The starting design was a nanobody set against a cystatin domain-containing protein from Deuterostomia, where it covered the end of a helix, the adjacent strands and nearby loops.

Target sequence: MATKQKTGGMNEPQKADDEVQGYVDQVKSSVEEAIGRKVEKFEAKLYASQLVNGINYFVKVDTGDGKFVHVRLHKTFQGEVTFNSCQDGKTETEELKYF

Starting nanobody: QVQLVESGGALVQPGGSLRLSCAASGFTFSDYTMRWYRQAPGKEREWVAAIYAIDGSTTYEDSVKGRFTISRDDARNTVYLQMNSLKPEDTAVYYCAARYSSEIFMPGINNRYIHWGQGTQVTVSS

This is the structural model for those sequences.
Amino acid sequence: MATKQKTGGMNEPQKADDEVQGYVDQVKSSVEEAIGRKVEKFEAKLYASQLVNGINYFVKVDTGDGKFVHVRLHKTFQGEVTFNSCQDGKTETEELKYF
Amino acid sequence: QVQLVESGGALVQPGGSLRLSCAASGFTFSDYTMRWYRQAPGKEREWVAAIYAIDGSTTYEDSVKGRFTISRDDARNTVYLQMNSLKPEDTAVYYCAARYSSEIFMPGINNRYIHWGQGTQVTVSS
Repeated sequence: MATKQKTGGMNEPQKADDEVQGYVDQVKSSVEEAIGRKVEKFEAKLYASQLVNGINYFVKVDTGDGKFVHVRLHKTFQGEVTFNSCQDGKTETEELKYF
Repeated sequence: QVQLVESGGALVQPGGSLRLSCAASGFTFSDYTMRWYRQAPGKEREWVAAIYAIDGSTTYEDSVKGRFTISRDDARNTVYLQMNSLKPEDTAVYYCAARYSSEIFMPGINNRYIHWGQGTQVTVSS
């Protein structure tokens, strides 16, 4: 049963799919620049979304070695994807939160 | 003034070992993730290893996993890179770096949160 959503609220995390993988792939180089390291593995695992003017995505990305990056990106209603920010050094079980 | 001073670089034969040190001053060492980077001739500087401030966990670039070990001694404000089974492709200038353990990384401000050492030369040649 879908819960009532408010504008500006982040949805509950769910499994990432090929669509979300595509979004994080578009910002991978920006993430690498921001965290200061190259990553071979960049596999989206979980995401949450937030309806704004467009959609904010918060994505838990597996980078190997038991380390994860939480990525924030924005997708316009026209489909344009831009990198916002990220958090490095996350673990598999760490909660995906708004940031 | 923030300072990072690397030492221990040398000429070694393939299969040999080296231990690099990086002495830090001018900041609260325990708040910083410490990293090693390297730059081979004609190539871009690349990340090698990191040791995170909060939990002491480590991450490594794939080509050095199992051969290199990063460690830190917060009492001495020093980070180390133990390099075993060295190969000619490990030849590079090795740089120590300190990155404030901020939770959020944004484009355009990363350089304000990272400090670099001067580098130490490692040469692996027979």

All structures and binding effects described here came from computation, and none was measured. Residues are numbered sequentially along each chain, not by an antibody scheme.

The nanobody held the end of the helix largely through the target's backbone. Its Arg35, Tyr37, Arg99 and Asn110 made hydrogen bonds to the main chain of target Ala34, Ile35 and Gly36, and Arg35 also formed a salt bridge with target Asp88. In CDR3, Phe105 paired backbone to backbone with target Cys86, while Ile104 and Pro107 rested on target Phe99 and Phe83, respectively. In CDR2, Tyr52, Asp55 and Ser57 gathered around target Lys67. The framework took part too, with Trp47 against target Arg37, and Tyr60 and Lys65 engaging target Asp65.

Each trial edited the best design so far, called the working design, and was compared with it.

The first trial, Met106Leu, was computed to be favorable. Methionine at this CDR3 position had only brushed target Asn84 and Ser85. Leucine kept those light contacts and added equally light ones with target Ala34 and Phe83. A branched side chain with fewer rotatable bonds may have settled more easily between helix and strand, though such faint contacts are thin evidence. Leu106 was carried forward.

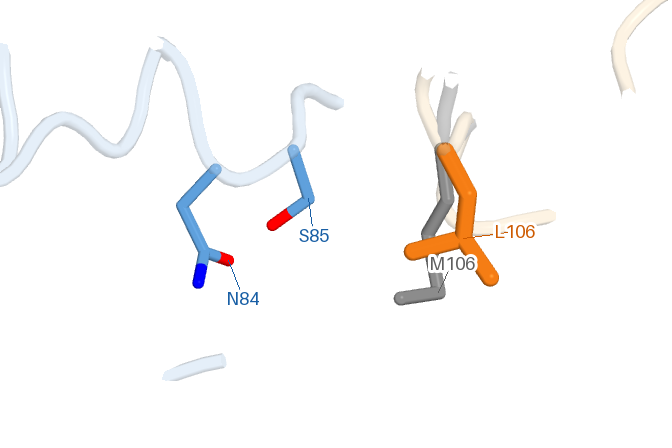
Met106Leu is shown beside target Asn84 and Ser85, with the old side chain in gray, the new one in orange and target residues in blue. Each close-up shows one of several predicted models, with close polar atoms joined by dashes; the discussion ignores those that don't recur across predictions.

In trial 2, the Arg35Phe variant was predicted to bind far more weakly. This CDR1 arginine had supplied a hydrogen bond to the backbone of target Ile35 and a salt bridge to target Asp88, and a phenyl ring can make neither. The variant could not be placed reliably on the target, so its contacts were unknown, but an uncompensated loss of polar bonds was a plausible cause. The working design kept its arginine.

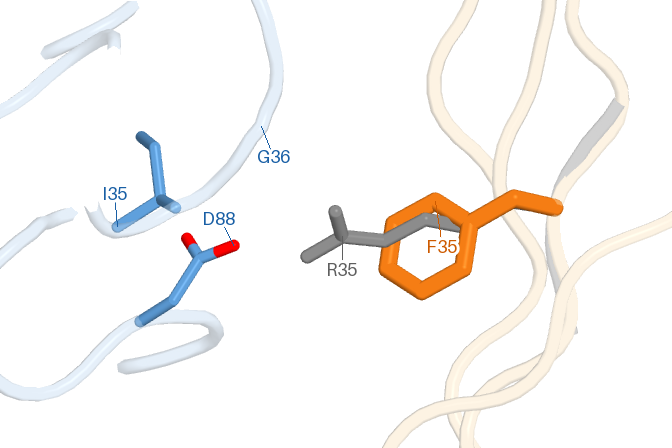
Arg35Phe is laid onto the earlier design's pose, near target Ile35, Gly36 and Asp88.

Trial 3 made the edit Phe105Tyr, and the result was predicted to bind more tightly. Both rings lay against target Ala34, Ile35, Cys86 and Asp88, and both residues made the same main-chain hydrogen bond with Cys86. The added hydroxyl may have suited a partly polar setting, but the contacts did not explain the gain. Tyr105 joined the working design.

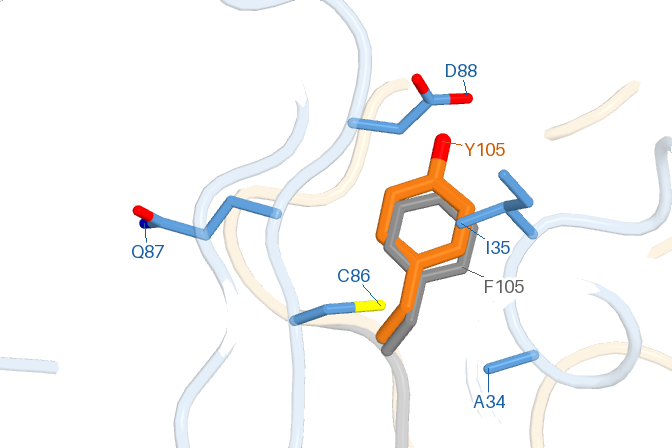
Phe105Tyr is shown among target Ala34, Ile35, Cys86, Gln87 and Asp88.

Ile109Ser, in trial 4, was computed to be favorable. Isoleucine at this point in CDR3 had made no lasting contact with the target, whereas serine formed a hydrogen bond to the backbone of target Ala34. The neighboring binder residue, Asn110, also came to rest on target Gly36. Carbonyls in the last turn of a helix lack their usual partners within the helix, so a small hydrogen-bond donor probably suited this spot better than a hydrocarbon. The edit was kept.

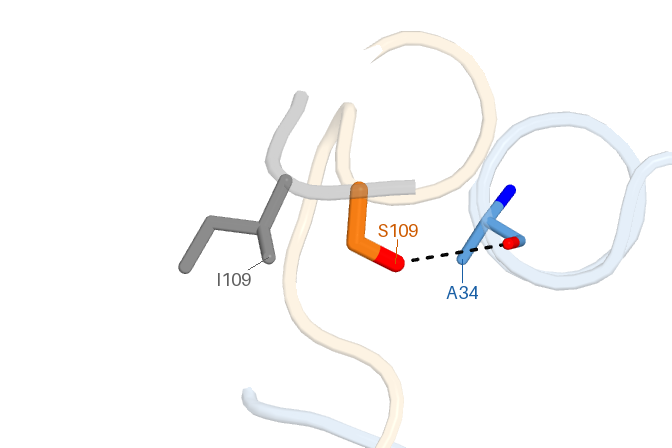
Ile109Ser is shown next to target Ala34.

With Asn110Lys in trial 5, the nanobody was predicted to bind more weakly. Asparagine and lysine both leaned on target Gly36, and binder Pro107 even picked up a contact with target Asn84, so the contacts gave no clear reason for the decline. The longer, charged side chain formed no salt bridge, and the working design stayed as it was.

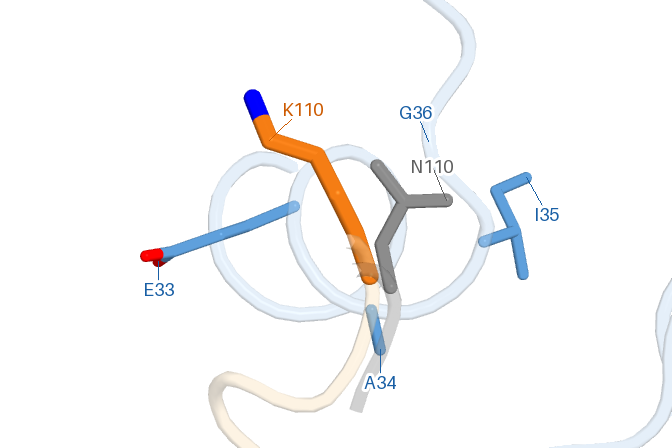
Asn110Lys is shown alongside target Glu33, Ala34, Ile35 and Gly36.

Trial 6 repeated Arg35Phe, now with Tyr105 and Ser109 in place, and it was computed to be strongly unfavorable. In this working design the arginine still donated a hydrogen bond to the backbone of target Ile35, although its salt bridge was no longer seen. With phenylalanine, no dependable binding pose emerged. The two intervening CDR3 edits had evidently not made up for the loss of arginine, and the variant was set aside.

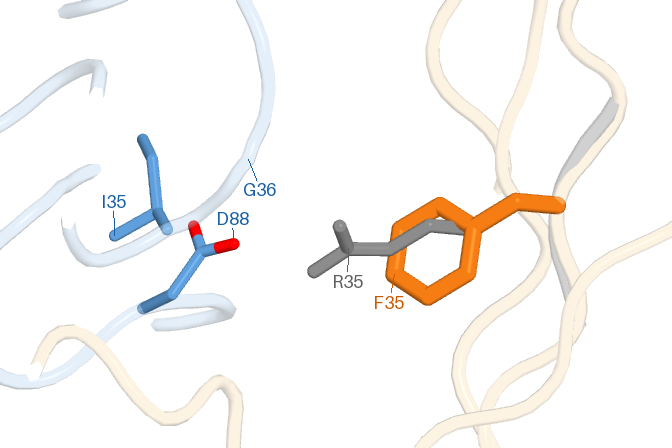
Arg35Phe is overlaid on the earlier design's pose, with target Ile35, Gly36 and Asp88 drawn.

Ser57Gln followed in trial 7 and gave a variant predicted to bind much more weakly. The serine hydroxyl in CDR2 had made a hydrogen bond with target Lys67, and after the edit the nanobody's placement became uncertain. Glutamine can also accept a hydrogen bond from lysine, but its polar group sits farther from the backbone. The site therefore seemed to need short reach as well as polarity. Ser57 was retained.

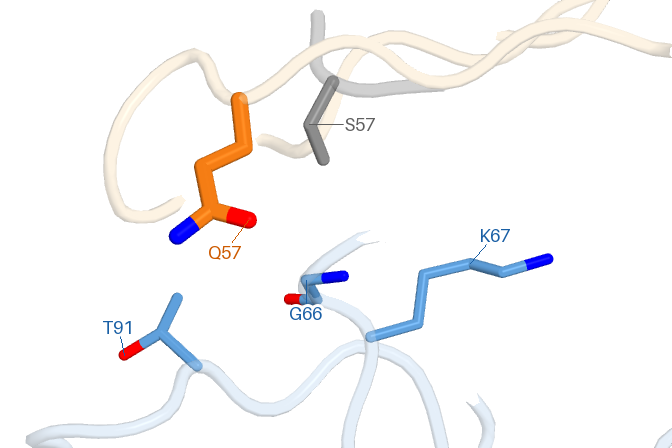
Ser57Gln is shown near target Gly66, Lys67 and Thr91.

Trial 8 combined Tyr52Leu/Ile104Val/Pro107Tyr, a set computed to be highly unfavorable. Binder Tyr52 had hydrogen-bonded to target Arg37 and Asp88 while lying against target Lys67, Asp88 and Gly89. In CDR3, Ile104 had touched target Phe99 and Pro107 had touched target Phe83. The edits removed a ring and its hydroxyl, shortened a hydrophobic side chain and replaced a loop-stiffening proline with a bulky residue. No trustworthy pose remained, and any of the three could have been responsible. None was kept.

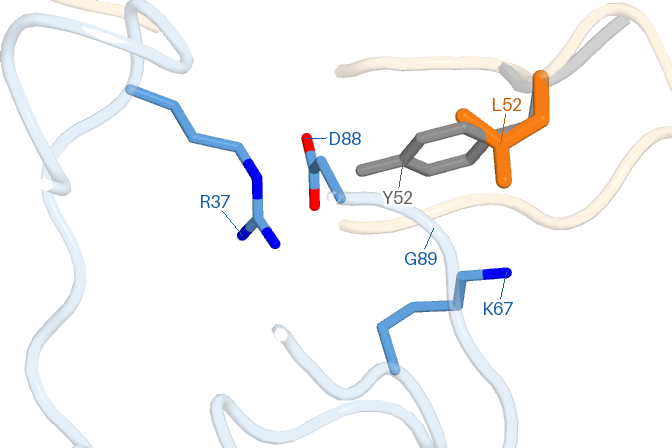
Tyr52Leu is laid onto the earlier design's pose, among target Arg37, Lys67, Asp88 and Gly89.

The variant in trial 9, Leu106Tyr/Ser109Asp/Asn110Thr, was predicted to bind more weakly. Tyr106 settled against target Ser85 in place of leucine's several glancing contacts, and Thr110 exchanged the contact with target Gly36 for a hydrogen bond to the backbone of target Glu33. Asp109 lost serine's bond to target Ala34 and found no stable replacement. A carboxylate cannot donate to a backbone carbonyl and tends to be disfavored at the C-terminal end of a helix. That offered a reasonable explanation, although the aspartate was not tested alone. The working design was unchanged.

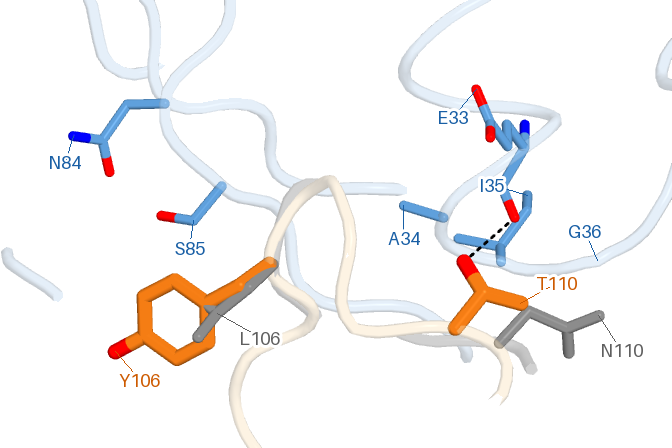
Asn110Thr and Leu106Tyr are shown with target Glu33 through Gly36, Asn84 and Ser85.

In trial 10, Asp55Ile was computed to be very unfavorable. The CDR2 aspartate had formed a salt bridge with target Lys67, and the isoleucine variant had no well-defined position on the target. Putting hydrocarbon where the lysine had met an opposite charge probably left its ammonium group poorly satisfied. Asp55 stayed.

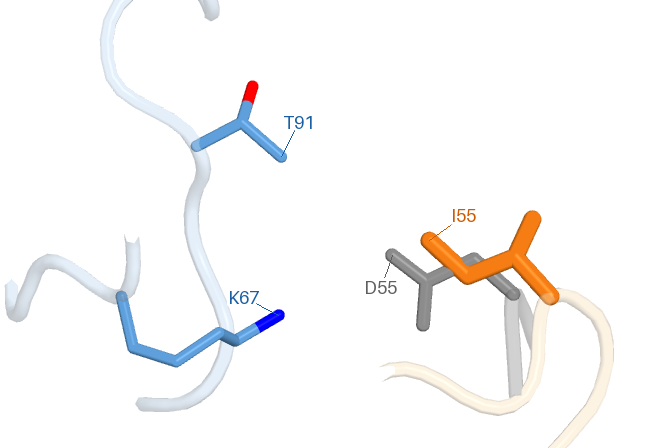
Asp55Ile is placed on the earlier design's pose, beside target Lys67 and Thr91.

Ser30Ile/Tyr52Gly/Asn110Ser made up trial 11, and this nanobody was predicted to bind far more weakly. Binder Ser30 had no consistent target contact, and Asn110 had rested only on target Gly36. Tyr52 had the most to lose, since glycine removed the whole side chain that reached target Arg37, Lys67, Asp88 and Gly89. That made it the likeliest cause, but with three edits and no reliable structure the effects could not be separated. All three were dropped.

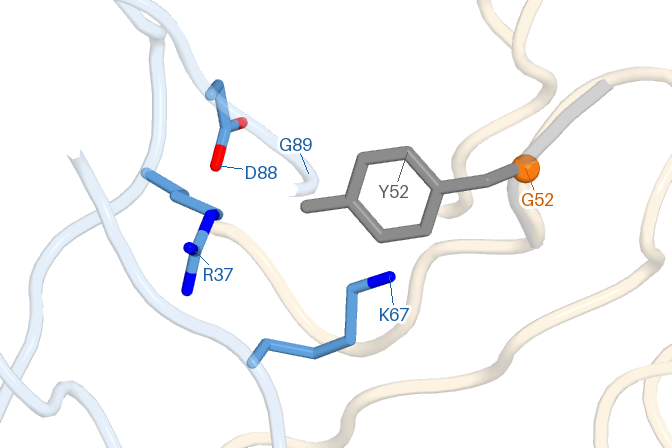
Tyr52Gly is overlaid on the earlier design's pose, facing target Arg37, Lys67, Asp88 and Gly89.

Trial 12 introduced Tyr52Arg/Thr59His/Ser109Ile, which was computed to be strongly unfavorable. Besides the Tyr52 contacts, the working design had used Thr59 to hydrogen-bond with target Asp65 and to lie against it and Lys67, and Ser109 to bond with target Ala34. The variant could not be positioned with confidence. Arginine may have been repelled by target Arg37 and Lys67, histidine may have crowded the threonine's site, and isoleucine undid the edit from trial 4. The set was not carried forward.

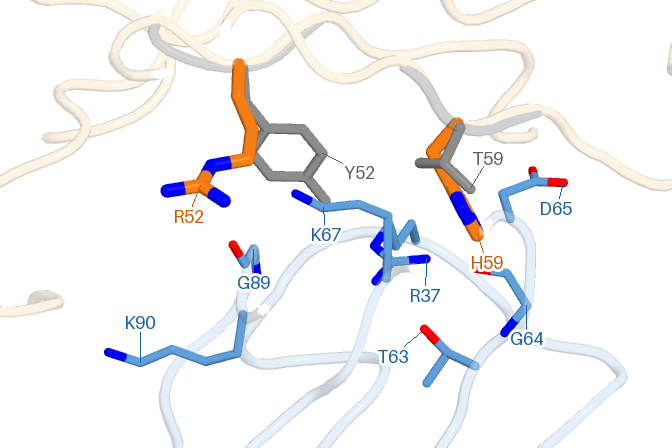
Tyr52Arg and Thr59His are laid onto the earlier design's pose, near target residues including Arg37, Asp65, Lys67 and Gly89.

Trial 13 combined Arg35Phe/Asn110Lys/Ile114Phe, and the variant was predicted to bind more tightly. Phe35 gave up arginine's hydrogen bond to target Ile35 and lay against target Gly36. Lys110 only grazed target Glu33 and Gly36, while Phe114 lightly touched target Ile35 and Gly36, where isoleucine had made no steady contact. Elsewhere, binder Arg99 gained a hydrogen bond to the backbone of target Ile35 and a contact with Asp88, and binder Trp47 reached target Lys38. Binder Tyr105 lost its packing against target Ile35 and Cys86 but kept its backbone bond.

Two of these edits had been computed to be unfavorable when made singly on this same working design, so their effects depended on context. Glycine leaves the backbone exposed for a flat ring to cover, and the two phenylalanines may have formed a joint surface there while Arg99 took over the polar role of Arg35. Ile114Phe was not tested alone, so the gain belonged to the combination. All three edits entered the working design.

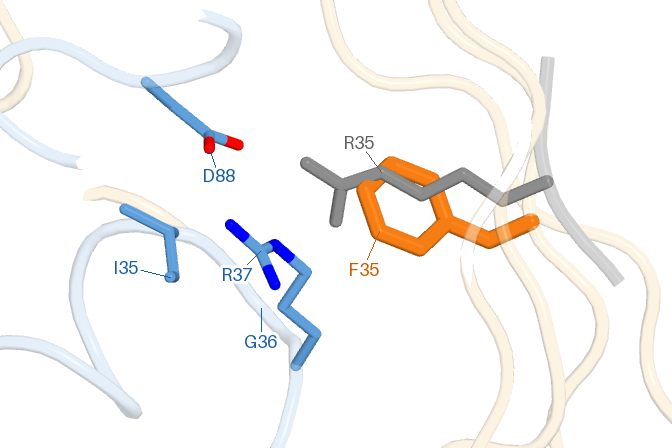
Arg35Phe is shown with target Ile35, Gly36, Arg37 and Asp88.

Tyr52Arg on its own, in trial 14, was computed to be highly unfavorable. Tyrosine had still been bonding to target Arg37 and Asp88 and lying across Lys67, Asp88 and Gly89, and its replacement left no credible pose. Although arginine could in principle pair with Asp88, it would bring a positive charge close to two others. This single edit suggested that a neutral ring with a polar tip better suited the mixed charges of the patch. Tyr52 remained.

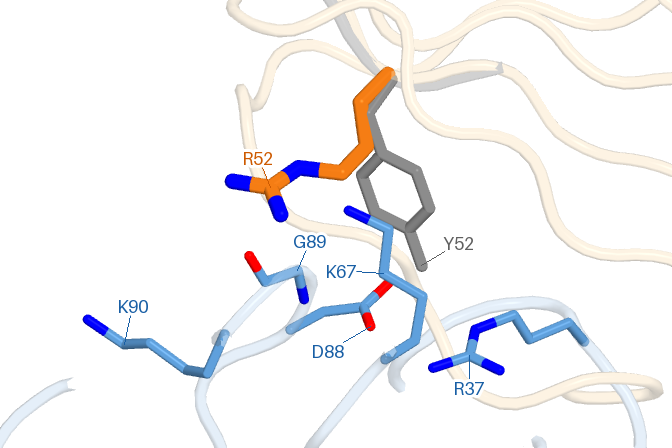
Tyr52Arg is placed on the earlier design's pose, among target Arg37, Lys67, Asp88, Gly89 and Lys90.

After Tyr105Phe in trial 15, the nanobody was predicted to bind much more weakly. Either residue contacted target Ala34 and Asp88 and kept the main-chain bond to target Cys86, so once again the contacts did not account for the difference. The direction agreed with trial 3, and the computed preference for the hydroxyl was larger in this background. The working design kept tyrosine.

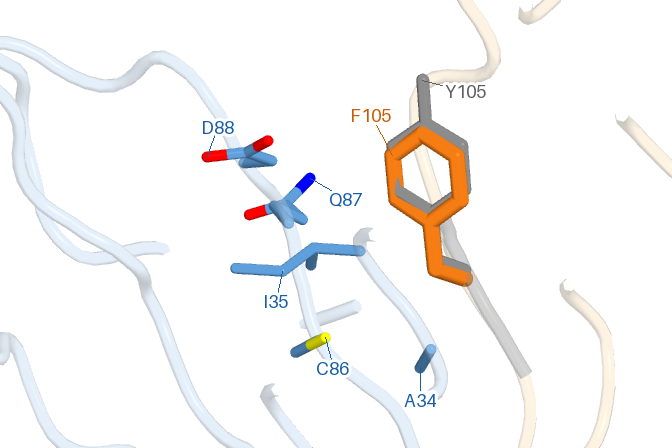
Tyr105Phe is shown against target Ala34, Ile35, Cys86, Gln87 and Asp88.

Trial 16, Tyr52Lys/Arg99His/Leu106Val, was computed to be very unfavorable. By then binder Arg99 had both a hydrogen bond to the backbone of target Ile35 and a salt bridge with target Asp88, a pair of tasks that the shorter, mostly neutral histidine was unlikely to manage. Lysine removed the Tyr52 ring and added charge near target Arg37 and Lys67, while valine shortened a side chain that had made only light contacts. The complex was too uncertain to interpret, and no one edit could be blamed. The variant was discarded.

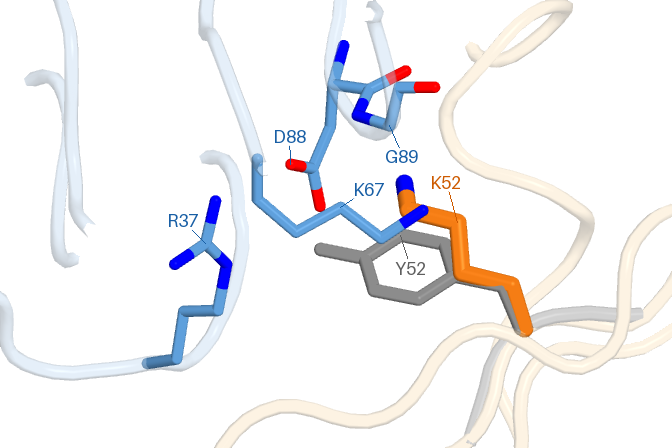
Tyr52Lys is laid onto the earlier design's pose, with target Arg37, Lys67, Asp88 and Gly89 drawn.

The Phe114Leu variant of trial 17 was predicted to bind far more weakly. Phe114 had only skimmed target Ile35 and Gly36, yet with leucine the nanobody had no settled pose. Such slight contacts did not explain so large an effect. The ring may have supported neighboring binder side chains such as Phe35, which would fit the poor results for Arg35Phe when position 114 held isoleucine, another aliphatic residue. Phe114 was retained.

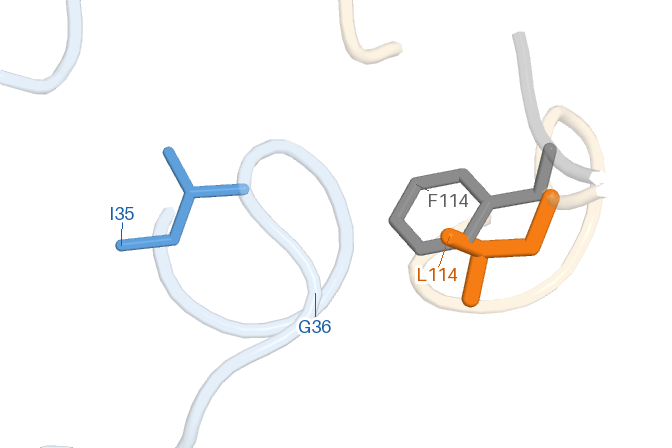
Phe114Leu is overlaid on the earlier design's pose, next to target Ile35 and Gly36.

In trial 18, Tyr105Thr was computed to be strongly unfavorable. Threonine lost tyrosine's packing against target Ala34 and Asp88 and the backbone bond with Cys86, leaving only faint contacts with target Ser85, Cys86 and Gln87. Farther along CDR3, Gly108 lost its backbone hydrogen bond to target Glu33, and Ser109 no longer pressed against target Ala34. The ring appeared to seat this whole stretch of loop between helix and strand. The edit was rejected.

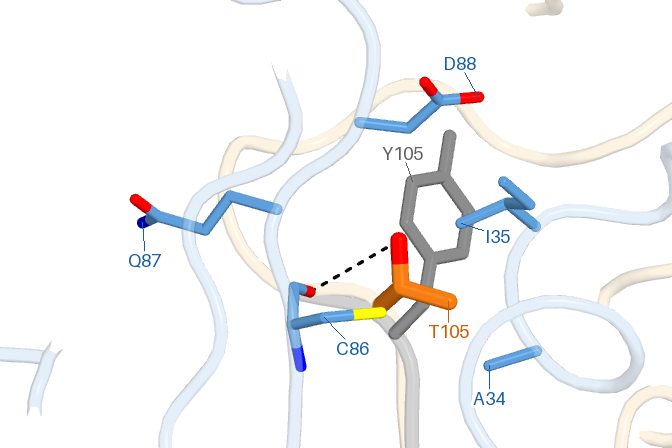
Tyr105Thr is shown beside target Ala34, Ile35, Cys86, Gln87 and Asp88.

The best design overall was the one from trial 13. It carried Arg35Phe/Phe105Tyr/Met106Leu/Ile109Ser/Asn110Lys/Ile114Phe and was predicted to bind far more tightly than the starting nanobody.

Final nanobody: QVQLVESGGALVQPGGSLRLSCAASGFTFSDYTMFWYRQAPGKEREWVAAIYAIDGSTTYEDSVKGRFTISRDDARNTVYLQMNSLKPEDTAVYYCAARYSSEIYLPGSKNRYFHWGQGTQVTVSS

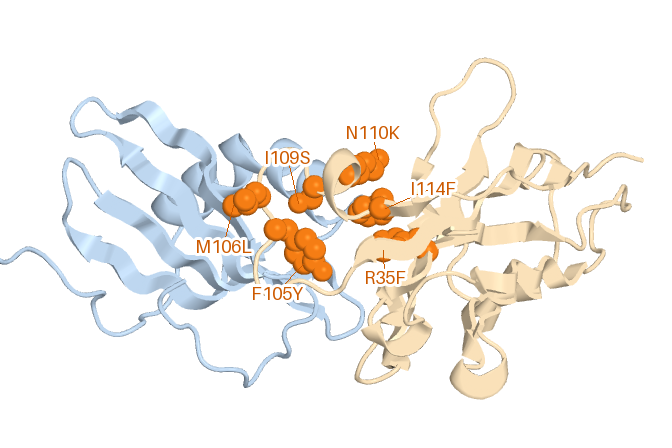
The whole final complex is shown with the target in pale blue, the binder in pale orange and the side chains that differ from the start as orange spheres.

The predictions favored a binder that met this target in two main places. Around target Lys67, Arg37 and Asp88, they favored closely fitted polar chemistry from CDR2: tyrosine at 52, a negative charge at 55 and a short hydroxyl side chain at 57, with binder Thr59 and Lys65 engaging target Asp65 nearby. At the helix end and the adjoining strand, they favored an aromatic ring at binder position 105, with tyrosine ahead of phenylalanine, along with leucine over methionine at 106 and a small hydrogen-bond donor at 109. Binder Arg99 linked target Ile35 to Asp88, and binder Ile104 and Pro107 covered the two target phenylalanines, though none of these three was varied alone.

Phenylalanine at binder position 35 was favored only in the company of Phe114 and Lys110, and as a lone edit it fell well behind arginine. The predictions went against a positive charge at 52, a hydrophobe at 55, a longer side chain at 57, loss of the ring at 105, and an aliphatic residue at 114 when Phe35 was present.